Side-chain changes in a minibinder against a Eubacteriales N-acetyltransferase

The starting design was an 83-residue minibinder, modelled with its β-sheet and adjoining loops lying against the target, an N-acetyltransferase from Eubacteriales.

Target sequence: MKHESIVVTLKDRELEHVKVFWEEMKDDELKKLCPMTDYSLDDAIKLYEHTKKAGSSSFGKSIYAEDTYIGDVWCYSVDEVEHRNCFVSIVIFDKSYWHKGLGTVALDEFMKLIESKYDIDRICAYTYATNTASIRLLEKVGFKIKSAFEEDGVASVYYEYHL

Starting binder sequence: MKKIPDEDRADLRELARAYLARADDLGDDSVTRYRLPLPDGAAWVVSWDPQLFSYRLLLFKDNKLVRMYRFNREELLALAEEE

The binder's fourth strand made backbone hydrogen bonds with target S147, E150 and D152. Binder residues P50 to F53, around the turn between the second and third strands, sat among target side chains including M36, Y39, L47 and W74, while the loop carrying binder D29 and R33 reached target S56, S57, S77 and H83. All structures, and all gains, losses and ties in binding, were computed rather than measured.

The D29E variant was predicted to bind about as strongly as the starting design. The aspartate had hydrogen-bonded to target S56 and, through its backbone, to S57, whereas the longer glutamate only grazed L47, H50 and S57. Those loop bonds may have contributed little, and the starting design remained the current lead.

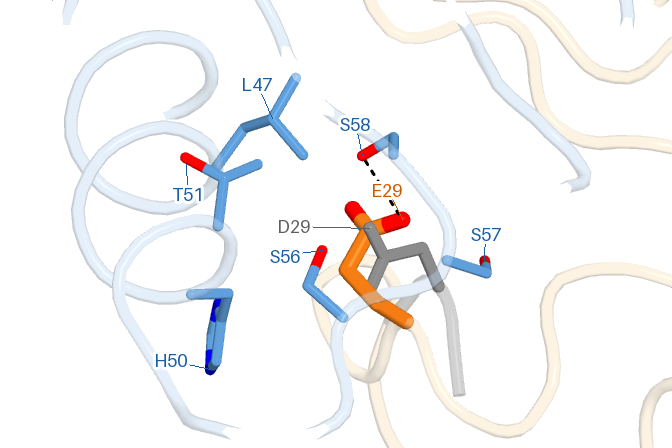
Binder change D29E, with the old side chain in gray, the new one in orange and target residues, including H50, S56 and S57, in blue. Here and below, any dashes link polar atoms that lie close in one sampled model; the text goes by what most predictions agree on, which may be fewer bonds.

The next step was R33L+R70V, which made no appreciable difference to predicted binding. At binder position 33, leucine exchanged hydrogen bonds with target S77, H83 and N85 for contact with D79. At position 70, valine gave up salt bridges to target E151 and D152 but kept the backbone bond to D152. Neither arginine seemed essential, although opposing effects could have cancelled. The pair was not kept.

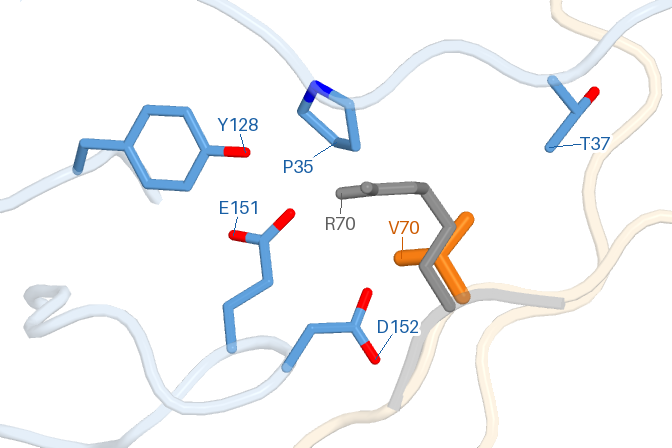
Binder change R70V near target P35, E151 and D152.

With L65V, the modelled binder appeared to hold the target just as tightly. The smaller hydrophobic side chain still rested against target F149 and Y158, and the backbone bond from the fourth strand to S147 survived. Valine apparently did the same job as leucine, and the current lead stood.

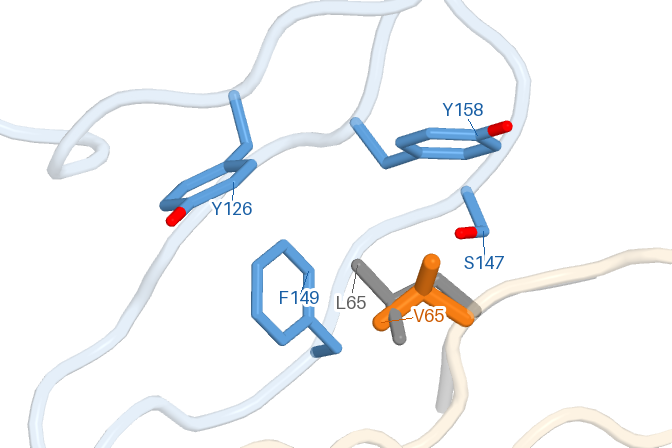
Binder change L65V near target S147, F149 and Y158.

The L26A+Y69H variant was expected to bind about as strongly as the current lead and was not adopted. Shortening the binder's loop leucine removed its contact with target D43. On the fourth strand, histidine hydrogen-bonded to target D152, which the tyrosine had only brushed. The two effects may have been small or may have offset each other.

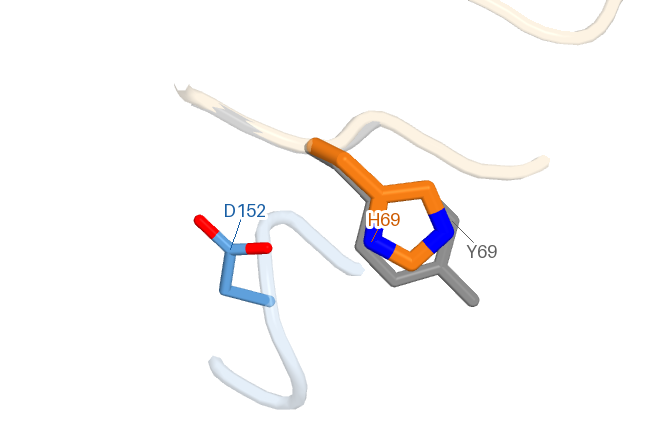
Binder change Y69H beside target D152.

R33E+W48I came next. It was predicted to hurt binding and was discarded. Glutamate lost the arginine's hydrogen bonds and placed a negative charge near target D79, while binder residue 48 made only glancing contact as either tryptophan or isoleucine. Because leucine at position 33 had shed the same bonds without evident cost, repulsion was a plausible cause, but a contribution from W48I could not be excluded.

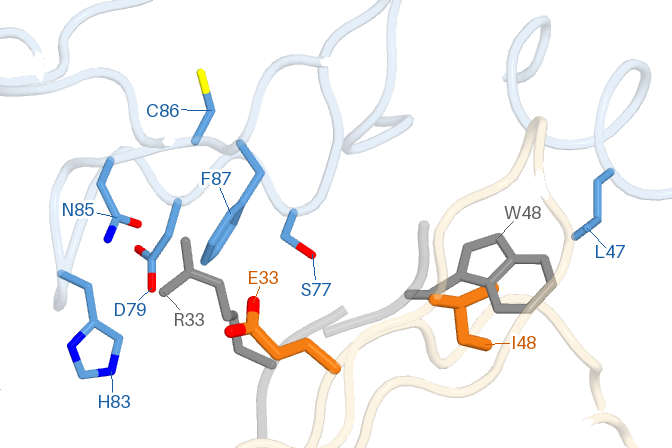
Binder changes R33E+W48I near target L47, S77, D79, H83 and N85.

With R35Q, the binder was computed to bind about as tightly as before. The arginine, on the first strand, had scarcely reached target E82 and H83. Glutamine formed a hydrogen bond to H83, while a backbone bond between binder L52 and target T37 disappeared. The exchange brought no net advantage and was not kept.

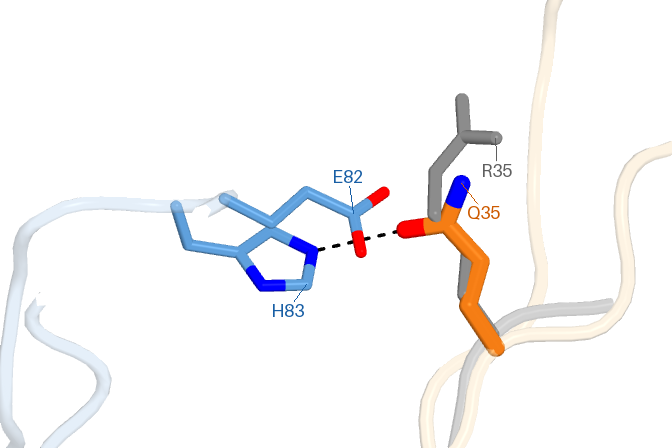
Binder change R35Q near target E82 and H83.

The P50D variant matched the current lead in predicted binding strength and did not replace it. Proline had nestled against target L47, W74 and Y76, whereas aspartate hydrogen-bonded to S58. Binder D49 and Q51 also gained bonds to target W74 and D72, respectively, though Q51 lost its hold on S89. New polar contacts may have compensated for the lost packing.

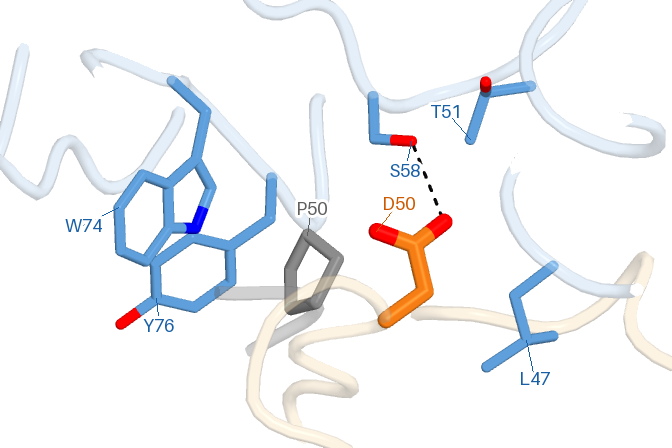
Binder change P50D near target L47, S58, W74 and Y76.

The following step, L58R, weakened predicted binding and was dropped. Both side chains reached from the third strand to target F87, so the cost may have come from placing a charge in a hydrophobic contact, where it would be partly shielded from water. Binder P50 also lost contact with target L47 and W74.

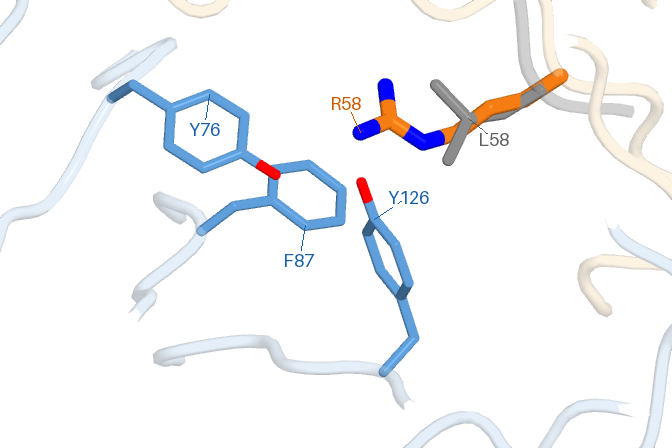
Binder change L58R near target Y76, F87 and Y126.

With S47T, the binder appeared in the models to grip the target more tightly. Serine, on the second strand, had offered a hydrogen bond to target S77; threonine fitted against both S77 and F87. Binder R56 also gained a bond to the backbone of target P35. Threonine keeps a hydroxyl, adds a methyl group and suits β-strands, so closer packing or a steadier strand could explain the gain. This variant became the current lead.

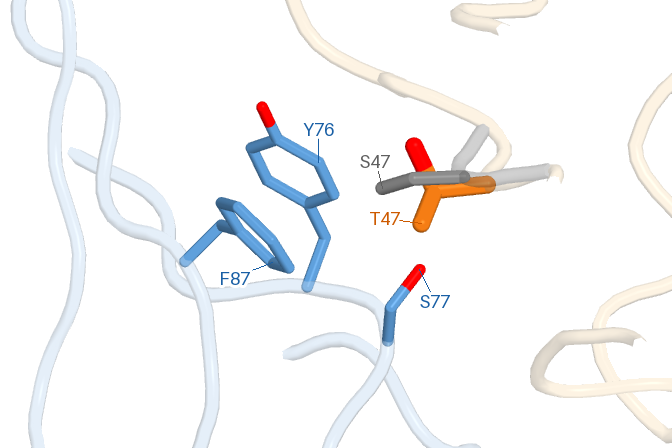
Binder change S47T near target Y76, S77 and F87.

The L65F+R67Y variant was predicted to bind far less strongly and was rejected. Phenylalanine kept contact with target Y158 but lost the leucine's contact with F149 and its backbone bond to S147. Tyrosine leaned on target E150, which the arginine had hardly reached. Since valine had been tolerated at position 65, a bulky ring may have disturbed the strand pairing, although neither change was tested alone.

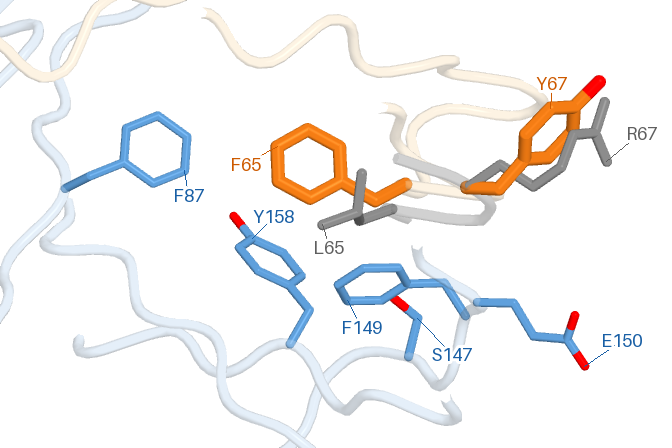
Binder changes L65F+R67Y near target S147, F149, E150 and Y158.

Next came T32G+N72S. It helped predicted binding, and both changes joined S47T in the current lead. Binder T32 had by then been touching target S57 and making a backbone bond to S77, whereas glycine only skimmed S57. Serine at position 72 preserved the asparagine's contact with target T37. Elsewhere, binder D29 gained contact with target S57, and binder R33 a hydrogen bond to target S77. Glycine may have let the loop settle differently, but the gain could not be assigned to either change.

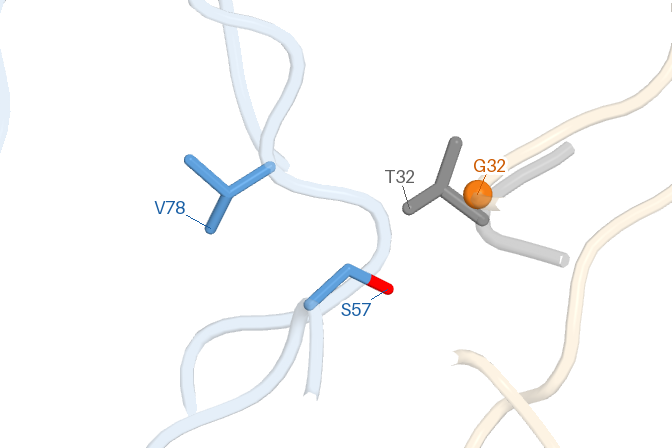
Binder change T32G near target S57 and V78.

With F60H, the binder was expected to hold the target less tightly. Phenylalanine on the third strand had lain against target Y158, and the smaller, more polar histidine found no lasting contact. This suggested that the hydrophobic ring was useful at that site, and F60 was retained.

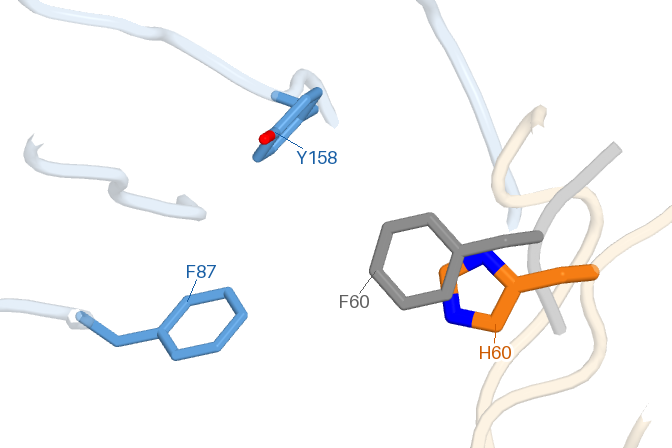
Binder change F60H near target F87 and Y158.

The R33Q variant was computed to bind about as strongly as the current lead and was not carried forward. Glutamine preserved the arginine's hydrogen bonds to target N85 and the S77 backbone, along with its contact with H83. As with the earlier leucine, a positive charge seemed unnecessary at this loop position.

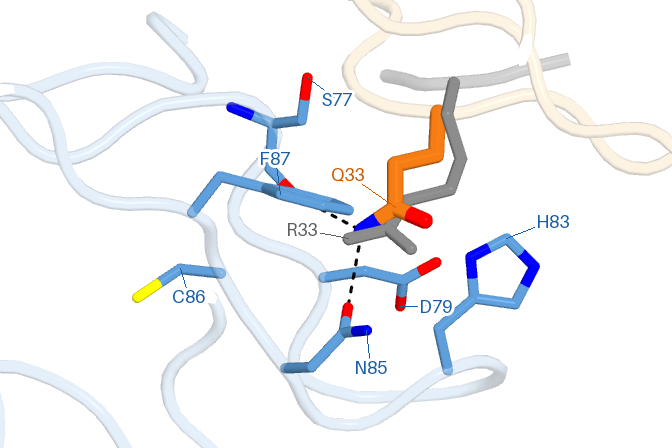
Binder change R33Q near target S77, H83 and N85.

The step to M68Q left predicted binding essentially unchanged. Like methionine, glutamine lay against target Y126, F149 and E151 and kept the backbone pairing with E150 and D152. It added a hydrogen bond to Y126, which may only have repaid the cost of removing an amide from water. Methionine stayed.

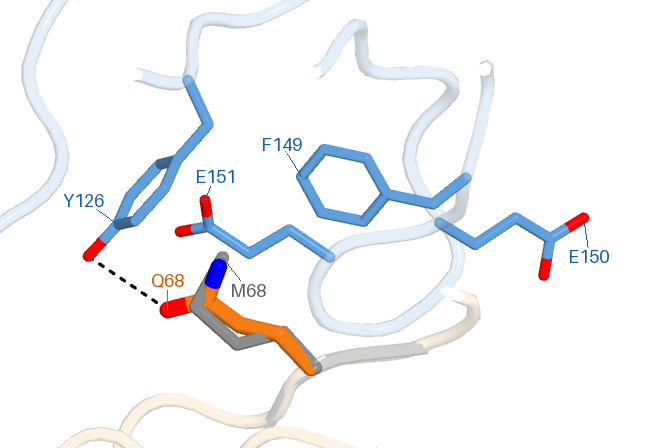
Binder change M68Q near target Y126, F149, E150 and E151.

With Y69E, the modelled binder appeared to bind less tightly. In the current lead, the tyrosine rested against target D152, and glutamate put a like charge beside that aspartate. Histidine had been tolerated here alongside L26A, so repulsion seemed a likelier cause than a strict need for tyrosine. The change was dropped.

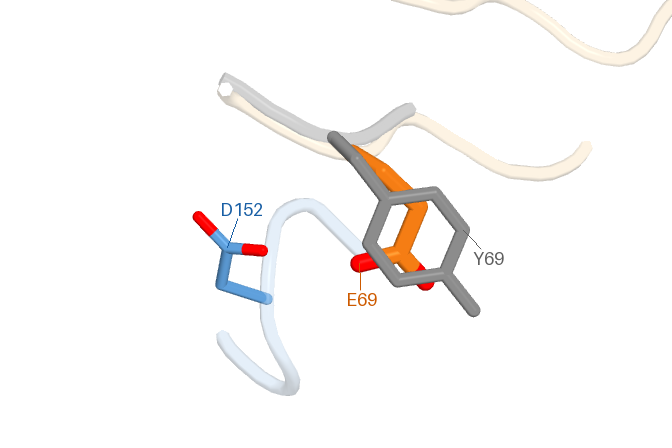
Binder change Y69E beside target D152.

The S54A variant was predicted to bind with similar strength and was set aside. Serine and alanine at this third-strand position each made only marginal contact with target T37, suggesting that the hydroxyl added little to the interface.

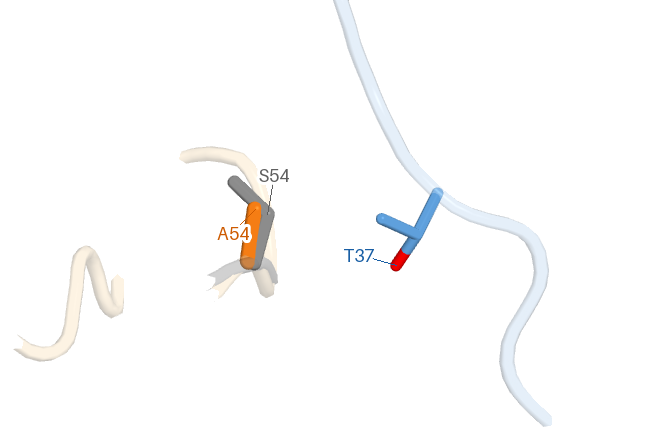
Binder change S54A beside target T37.

P50M followed, and it was computed to impair binding. Proline had contacted target W74 and Y76 in the current lead, while methionine spread across L47, T51, S58 and W74. The broader contact did not explain the result. Given that the short aspartate had been tolerated, a long side chain may have fitted the turn poorly. Proline was retained.

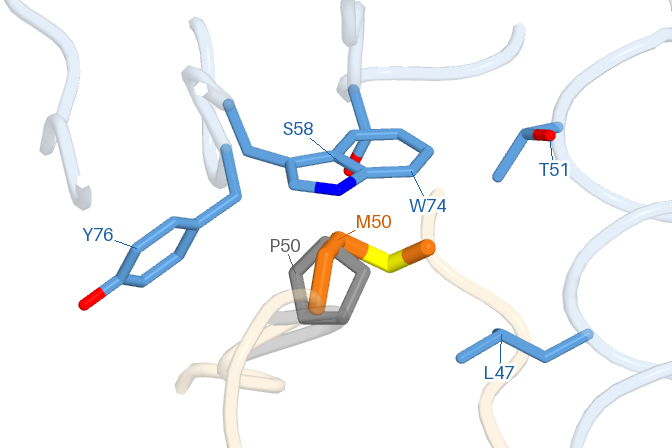
Binder change P50M near target L47, T51, S58, W74 and Y76.

With R56H, the binder was expected to bind just as tightly. The third-strand arginine had touched target Y126 and formed a salt bridge with E151. Histidine instead met target Y76 and hydrogen-bonded to Y126, while binder D49 and P50 lost interactions with Y76. The trade seemed roughly even, and the current lead was unchanged.

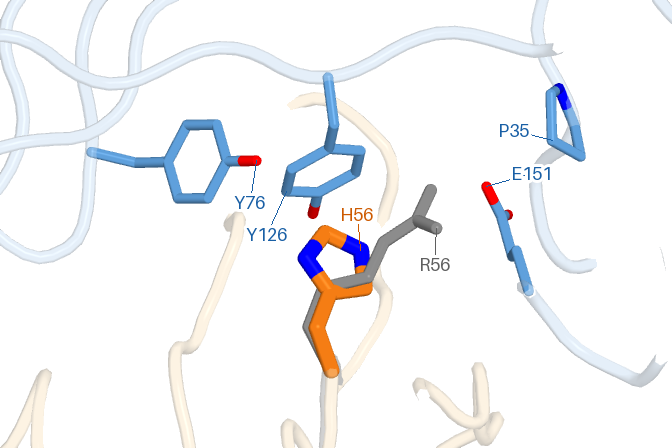
Binder change R56H near target Y76, Y126 and E151.

The best design overall carried T32G+S47T+N72S. It fared far better than the starting design in the predictions, and its interface was modelled with confidence.

Final binder sequence: MKKIPDEDRADLRELARAYLARADDLGDDSVGRYRLPLPDGAAWVVTWDPQLFSYRLLLFKDNKLVRMYRFSREELLALAEEE

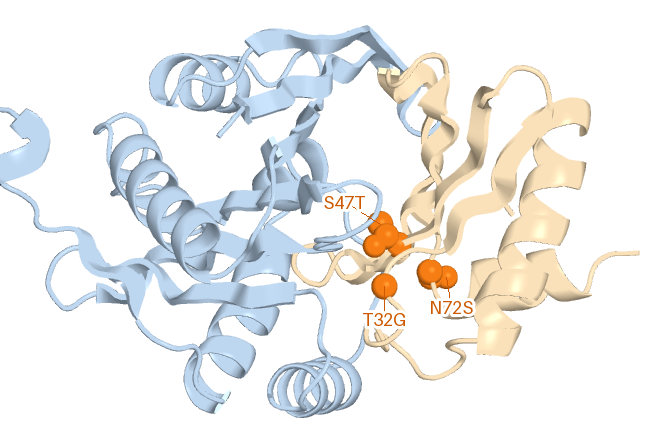
The whole final complex, with the target in pale blue, the binder in pale orange and the side chains that differ from the start as orange spheres.

Taken together, the predictions favored a binder whose fourth strand paired with target S147, E150 and D152 through the backbone of positions 65, 68 and 70, and whose sheet covered the target's aromatic residues with uncharged side chains. These were threonine at binder position 47 near target S77 and F87, leucine at 58 against F87, phenylalanine at 60 against Y158, leucine or valine at 65 against F149 and Y158, and methionine or glutamine at 68 against Y126. At the turn, they favored a compact residue at position 50. Binder Q51, L52 and F53 made extensive contacts there but were never varied. Glycine at 32 and serine at 72 were favored as a pair.

The predictions disfavored arginine at binder position 58, histidine at 60, methionine at 50 and a negative charge at 69, beside target D152. They also argued against an acid at 33, near target D79, and added aromatic bulk at 65 and 67, although that evidence came from paired changes. Several side-chain hydrogen bonds and salt bridges were gained or lost with little effect, so predicted binding seemed to depend more on well-sized hydrophobic contacts, intact strand pairing and keeping acidic side chains away from the target's aspartates.